The target was a bacterial molybdopterin synthase sulfur carrier subunit: MITVHIKLFALGRELIGTGELDWNCPEGTTVETLLKQLKNEYPRFAELTSFLTAVNMEYVEPNTALKDGDEVAIIPPVSGG

The starting binder was a nanobody, numbered sequentially along its chain: QVQLVESGGGLVRPGGSLRLSCAASGSTFGLLLMGWYRQAPGKQRELVARISPGGGTDYADSVKGRFTISRDNAKNAVYLQMNSLKPEDTAVYYCNALNLREPSAEYWGQGTQVTVSS

This is the structural model for those sequences.
């Protein structure tokens, strides 16, 4: 099991109810799998239909594997303002 | 904590070019997702382009191939090179910054007008 640190912006923050969330998942979990797990735990997260994902400050593709301690930012195109 | 100042807007003919600059104050520039948004009269503010601290970019479909975002971390600045400008690019362009470690920390500039007209 690994722990990743999720940062949620704009609509994503509203849908989950927090801007920061620690997430435990199996080793070898990808960004794509993490997003499916979030939708299962927080069904309203599925309302967020467009966003990019950054891991440790760099944009990544959905098949990117996560490591223990990774910072995962979920960034919709609409700002929180 | 962070102040953003845009410059470089103006009046240009269709097919012309402009370069927008955004100067950012503060010591957290390396954590900032920098971006440009625009708002035309009567429309909602929309994303134009974003650039991550590491240089990854994201563009609206309507500007791909015509606009290029870049950053200079030594000067705490972000630029938008706008080529092949069209009348529908007419808008106020705003610089935006998001702190990727502090989701509540978002900053906006005052905006700079871009007008594309014959």
């Amino acid at each position: 099991m690994i722990t990743v640190h999720i940062k949620l912006f704009a609509l994503g923050r509203e849908l989950i109810g927090t801007g920061e969330l620690d997430w435990n998942c199996p080793e070898g979990t990808t960004v794509e799998t993490l997003l499916k797990q979030l939708k299962n735990e927080y069904p309203r997260f599925a309302e967020l239909t467009s966003f990019l994902t950054a891991v440790n400050m760099e944009y990544v593709e959905p098949n990117t594997a996560l490591k223990d301690g990774d910072e995962v930012a979920i960034i919709p195109p609409v700002s929180g303002g | 904590q962070v102040q953003l100042v845009e410059s470089g807007g103006g009046l240009v003919r269709p097919g012309g070019s402009l370069r927008l600059s955004c100067a950012a104050s503060g010591s957290t520039f390396g954590l900032l997702l920098m971006g440009w948004y625009r708002q035309a009269p009567g429309k909602q503010r929309e994303l134009v382009a974003r650039i991550s601290p590491g240089g990854g970019t994201d563009y609206a479909d309507s500007v791909k191939g015509r606009f290029t975002i870049s950053r200079d971390n030594a000067k705490n600045a972000v630029y938008l090179q706008m080529n092949s400008l069209k009348p529908e690019d007419t808008a106020v362009y705003y610089c935006n910054a998001l702190n990727l470690r502090e989701p509540s920390a978002e900053y906006w500039g005052q905006g700079t007008q871009v007008t594309v007209s014959s």

The site combined target strand residues, including Phe9, Glu71 and Ile75, with the Asn56–Tyr59 and Pro76–Val78 loops. The binder's CDR3 lay over Phe9 and Met57, its CDR2 followed the Met57–Tyr59 stretch, and its framework met Pro77. All structures and outcomes here came from computational prediction, and none was measured in an assay. Each variant was built on, and compared with, the working design, meaning the best one so far.

Our model suggested that G56S, in CDR2, hindered recognition of the target. The binder's Gly56 had only grazed target Glu58 and Tyr59. With serine the complex could not be placed reliably, so there were no new contacts to explain the loss.

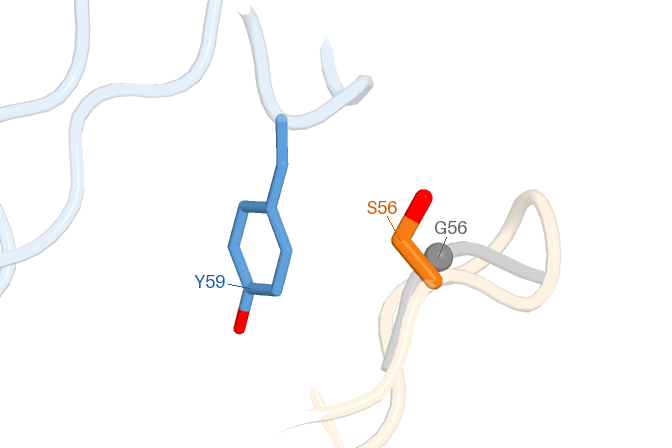
G56S beside target Tyr59, with the old side chain in gray, the new one in orange and target residues in blue. In every panel, a dashed line is a polar contact in that particular model; the text counts only contacts that most of the models share.

S104W, in CDR3, yielded a binder predicted to grip less firmly than the working design. Ser104 had just reached target Arg13, and the tryptophan variant had no dependable binding geometry. A bulky ring may have been hard to accommodate at this edge.

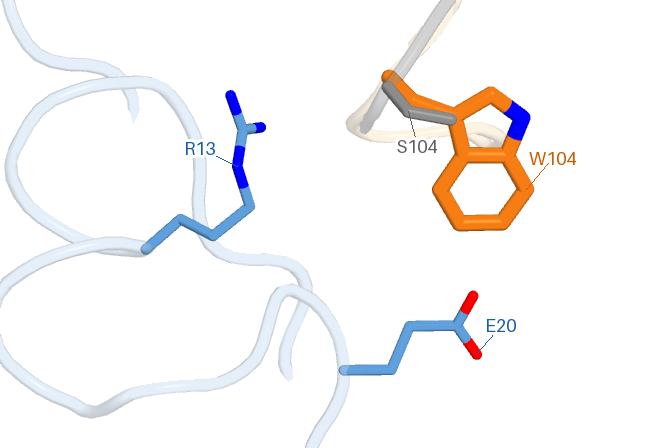
S104W with target Arg13 and Glu20.

Computationally, the binder carrying S104G bound comparably to the working design. Glycine brushed target Arg13 as serine had, suggesting that the hydroxyl contributed little. Ser104 was kept.

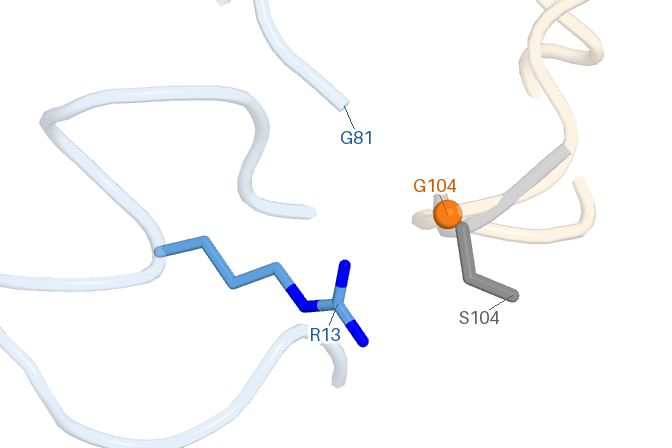
S104G with target Arg13 and Gly81.

The predicted effect of G56S together with L100W was positive. In CDR3, Leu100 had rested on target Phe9, Met57 and Ile75. Trp100 instead lay against Ala54, Asn56, Met57, Glu71 and Ala73 and hydrogen-bonded to Glu71, as suits a broad ring with an NH donor. The binder's Ser56 now hydrogen-bonded to target Glu58 and the Tyr59 backbone, and framework Tyr37 moved its hydrogen bond from the backbone of target Pro77 to that of Val78.

Since G56S alone had lost ground, tryptophan made the difference, perhaps by settling the binder where serine could find partners. Both mutations entered the working design.

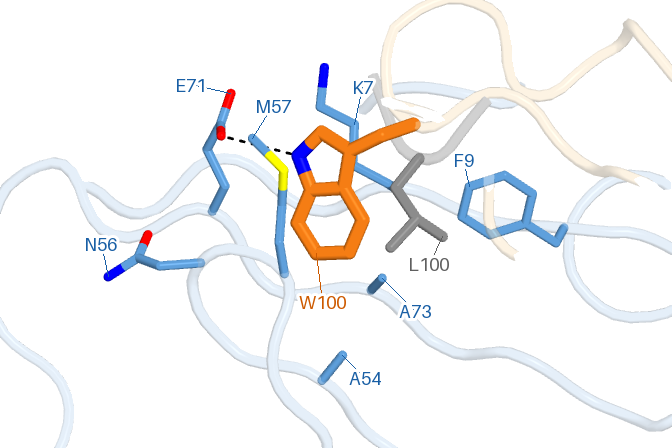
L100W among target Lys7, Phe9, Ala54, Asn56, Met57, Glu71 and Ala73.

Adding S56N was expected to make binding much weaker. Asparagine lost serine's hydrogen bonds to target Glu58 and Tyr59 and hardly met either residue, while the binder's Leu33 shifted from target Ile75 to Tyr59. Polarity alone was apparently not enough, and the longer amide probably could not reproduce the hydroxyl's geometry.

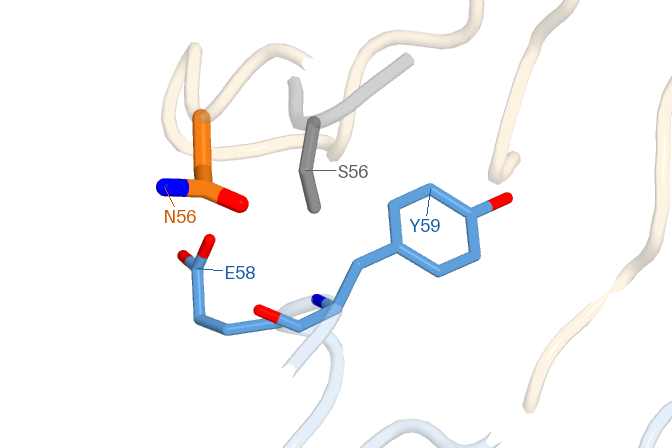
S56N with target Glu58 and Tyr59.

Our model suggested that S56R with W100L severely hindered recognition. Arg56 kept contact with target Tyr59 but made no bond to Glu58, despite their opposite charges. Leu100 touched only Met57 and Ile75, giving up the Glu71 hydrogen bond and much of tryptophan's footprint. Either mutation could have contributed.

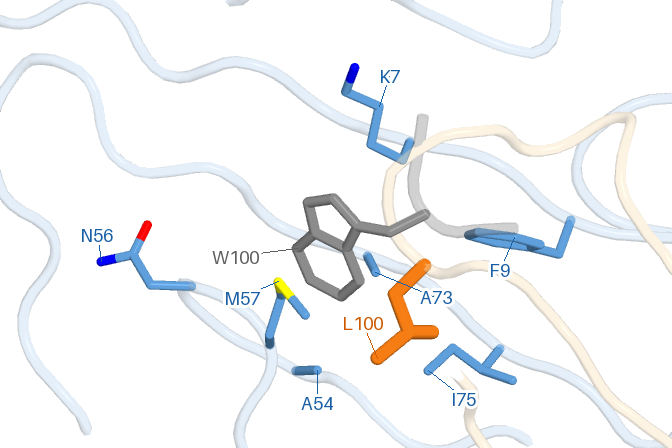
W100L with target Phe9, Ala54, Asn56, Met57, Ala73 and Ile75.

L31F, in CDR1, yielded a binder predicted to grip more firmly. Both side chains lay against target Met57, but an aromatic face may have suited the polarizable methionine sulfur better. Elsewhere, the binder's Trp100 gained a backbone hydrogen bond to target Lys7, and its Leu47 regained contact with Pro77. Phe31 was carried forward.

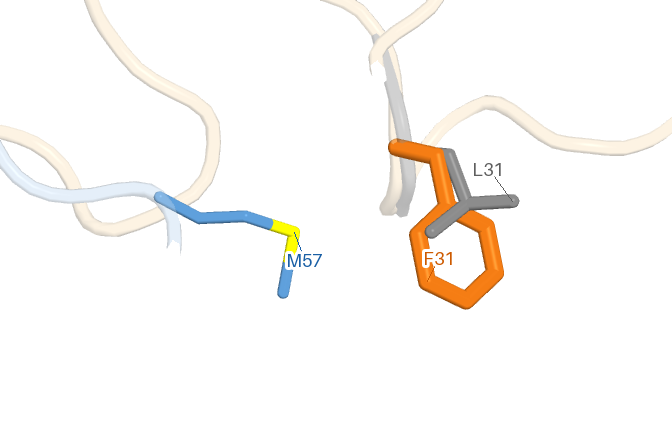
L31F beside target Met57.

Computationally, the binder carrying G55Q and D58L, both in CDR2, bound very unfavorably compared with the working design. Gln55 stayed as remote from target Glu58 as glycine had been. Leu58 kept aspartate's contact with target Leu52 and added Tyr59, but the binder's Leu33 left target Ile75 and its Tyr37 left Val78. The extra local packing seemed to come with a poorer overall fit.

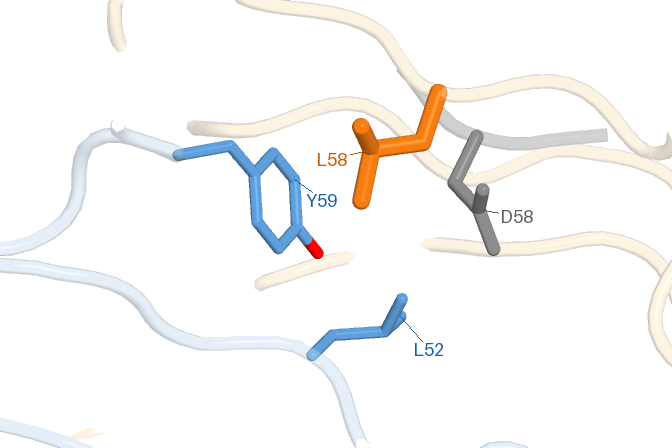
D58L with target Leu52 and Tyr59.

The predicted effect of S104W on this newer working design was negative. Ser104 had by now settled against target Arg13, whereas tryptophan only skimmed Arg13 and Glu20. The larger side chain thus made less contact, and a new salt bridge from the binder's Glu106 to Arg13 apparently did not compensate.

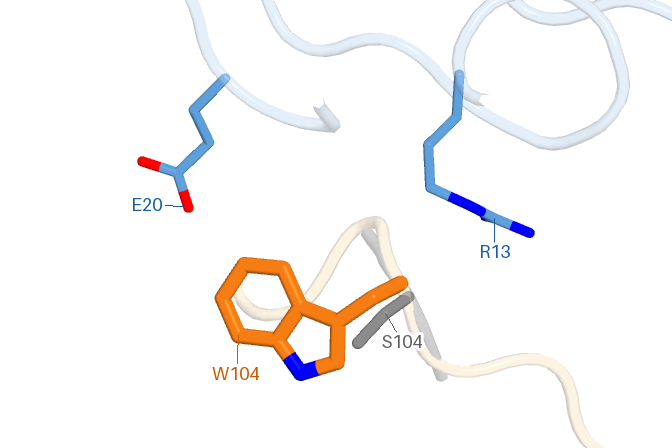
S104W near target Arg13 and Glu20.

Adding F31H and P53A was expected to weaken binding greatly. The more polar His31 drew away from target Met57, while Ala53 in CDR2 still touched it as proline had. The binder's Ser52 and Gly54 both lost hydrogen bonds to the Met57 backbone. Poorer cover of the methionine, a loop loosened without proline, or both could have been responsible.

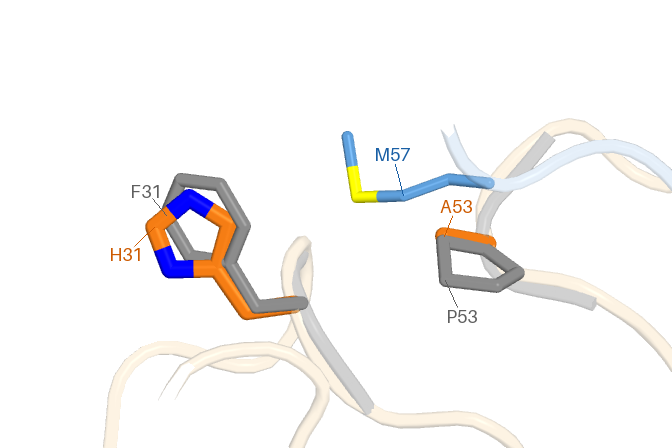
P53A and F31H around target Met57.

Our model suggested that L33H with S52G strongly hindered recognition. In CDR1, Leu33 had covered target Ile75, while in CDR2, Ser52 had hydrogen-bonded to Glu58 and the Met57 backbone and touched Tyr59. The variant gave no trustworthy complex. Placing a polar ring by a hydrophobic patch and deleting a bonded side chain were both plausible costs.

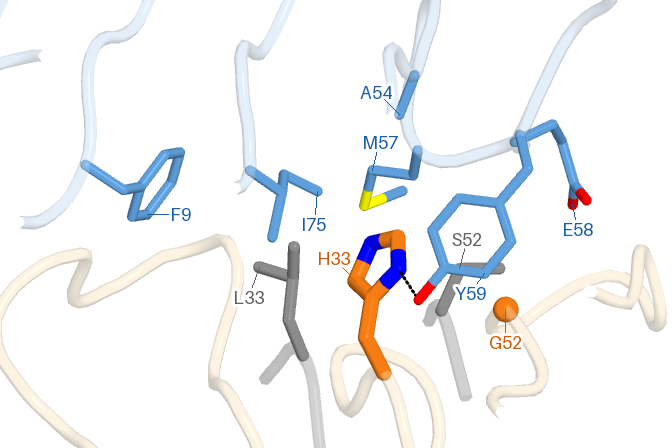
L33H and S52G with target Phe9, Ala54, Met57, Glu58, Tyr59 and Ile75.

T57S with W100L yielded a binder predicted to grip far less firmly. Binder position 57, in CDR2, stayed at the fringe of target Tyr59 with either residue. Leu100 returned to Phe9, Met57 and Ile75, losing the hydrogen bonds to Lys7 and Glu71. That made the tryptophan's removal the likelier cause, though it was not tested alone.

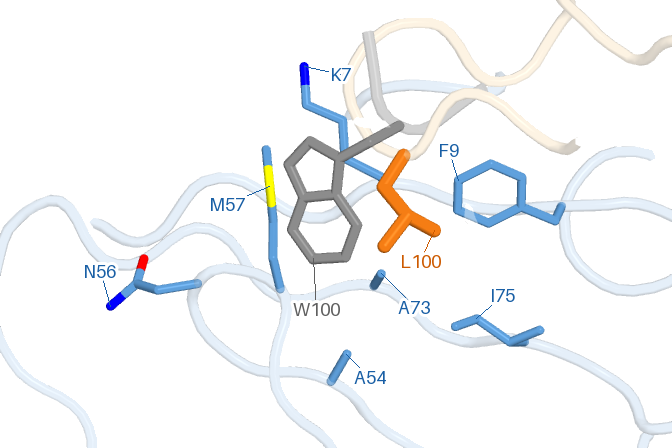
W100L with target Lys7, Phe9, Ala54, Asn56, Met57 and Ile75.

Computationally, the binder carrying W100L and S104G bound much less favorably than the working design. Leu100 again missed target Lys7 and Glu71, and Gly104 lost serine's close contact with Arg13. Because S104G had been neutral in the starting binder, suspicion again fell mainly on position 100.

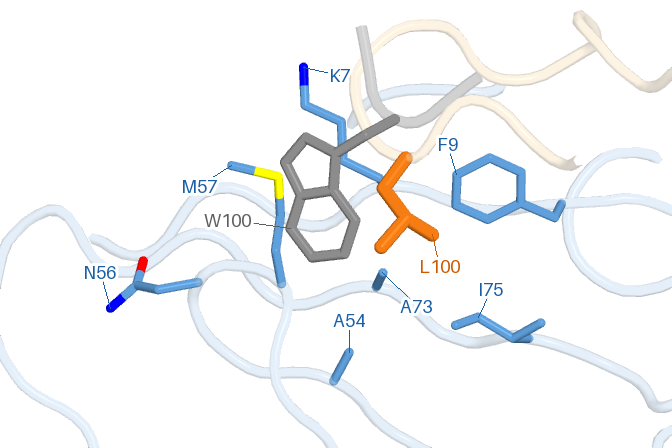
W100L among target Lys7, Phe9, Asn56, Met57, Ala73 and Ile75.

The predicted effect of F31L with L98V was strongly negative. Phe31 had lain on target Met57, and Leu98 in CDR3 had spanned Phe9 and Val78. No reliable arrangement emerged for the variant. F31L undid an earlier gain, and the shorter valine may also have fallen short of leucine's partners.

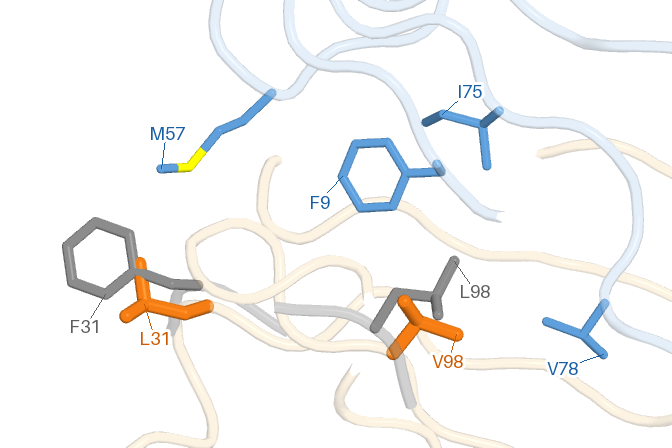
L98V and F31L with target Phe9, Met57, Ile75 and Val78.

Adding S52L and E106L was expected to make binding tighter. At binder position 52, leucine traded serine's hydrogen bonds for packing against target Met57, Glu58, Tyr59 and Ile75. In CDR3, Leu106 touched target Val78 as glutamate had, but without putting a charge beside a nonpolar side chain. Both changes plausibly improved the hydrophobic fit, although their contributions could not be separated. The working design took on both.

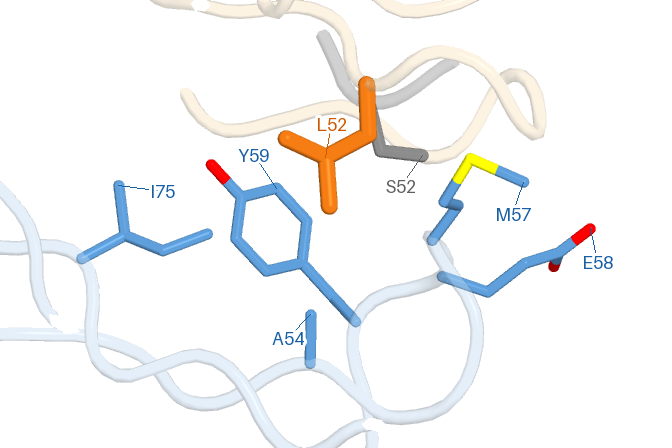
S52L with target Ala54, Met57, Glu58, Tyr59 and Ile75.

Our model suggested that S104W, in this background, greatly hindered recognition. Serine's packing against target Arg13 again gave way to glancing contact with Arg13 and Glu20, and the binder's Trp100 lost its backbone hydrogen bond to Lys7. The bulk may have disturbed the rest of CDR3.

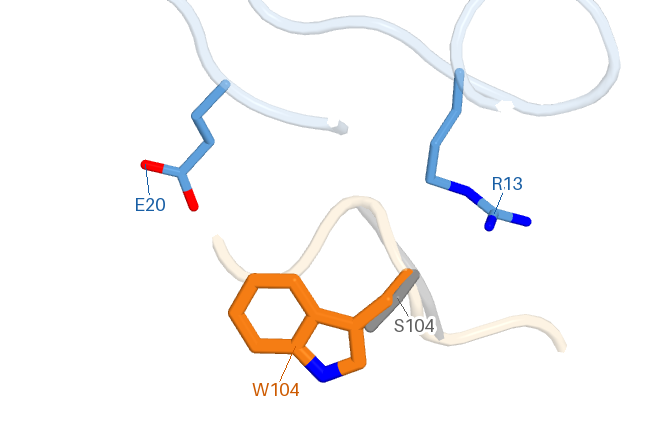
S104W alongside target Arg13 and Glu20.

L98S with P103R yielded a binder predicted to grip much less firmly. Leu98 had covered target Phe9 and Val78, and Pro103, also in CDR3, had fitted against Phe9, Gly19 and Glu20. The variant's placement was too uncertain to read contacts from. Both mutations put polar residues beside Phe9, which probably needed nonpolar cover.

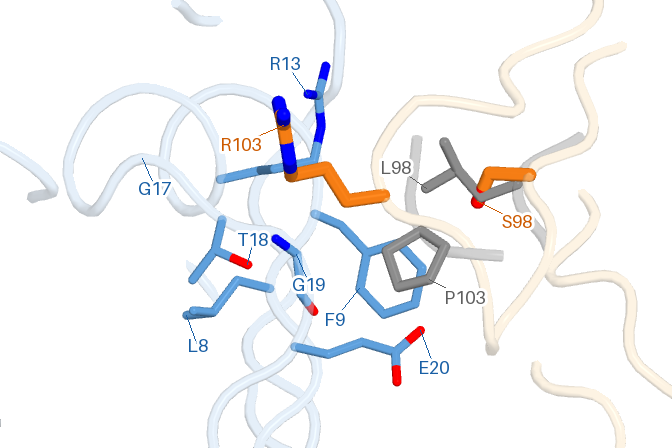
P103R and L98S laid onto the working design's pose, with target Leu8, Phe9, Arg13, Gly19 and Glu20.

Computationally, the binder carrying T57I and R101T bound far less favorably than the working design. Thr57 had only skirted target Tyr59, and Arg101 in CDR3 had made little contact with Lys7 or Glu20. The variant had no dependable pose, and such faint contacts did not explain so large a loss.

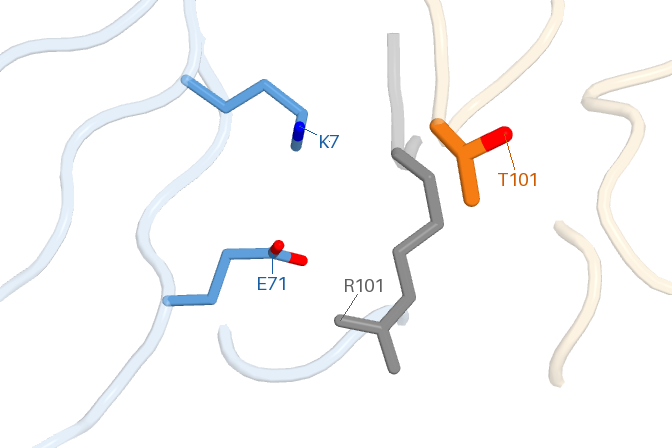
R101T with target Lys7 and Glu71.

The best design overall carried L31F, S52L, G56S, L100W and E106L. It had a confidently modelled interface and was predicted to bind far better than the starting nanobody.

Its sequence was: QVQLVESGGGLVRPGGSLRLSCAASGSTFGFLLMGWYRQAPGKQRELVARILPGGSTDYADSVKGRFTISRDNAKNAVYLQMNSLKPEDTAVYYCNALNWREPSALYWGQGTQVTVSS

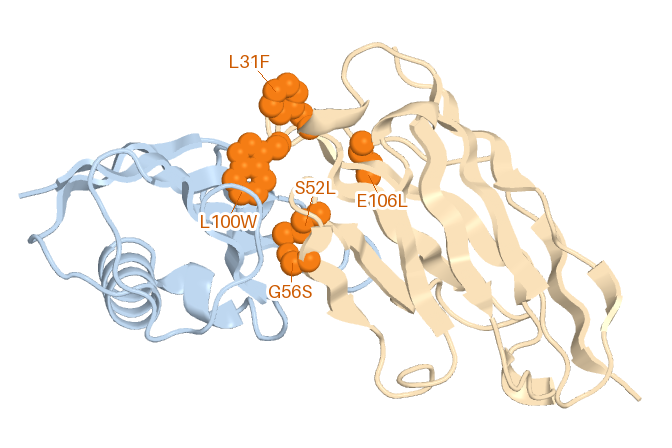
The whole final complex, with the target in pale blue, the binder in pale orange and side chains that differ from the start as orange spheres.

Taken together, the predictions favored a binder that covered the target's hydrophobic Phe9, Met57, Ile75 and Val78 and placed hydrogen bonds around them. The clearest preference was for tryptophan at binder position 100, reaching across target Ala54 and Ala73 to bond with Glu71. With it in place, position 56 did best as a small serine bonded to the target's Tyr59 backbone. Phenylalanine was favored at position 31, and leucines at 52 and 106 were favored as a pair. The binder's Leu33, Pro53, Leu98 and Pro103 supplied further nonpolar packing and looked worth keeping, though each was changed only alongside another residue. Its Tyr37 and Arg50 held the target backbone at Val78 and Pro76.

The predictions argued against tryptophan at binder position 104, where a small residue sufficed, against longer polar side chains at 56, and against returning to leucine at 100. More tentatively, they disfavored shrinking or making polar the residues that covered the target's hydrophobic surface.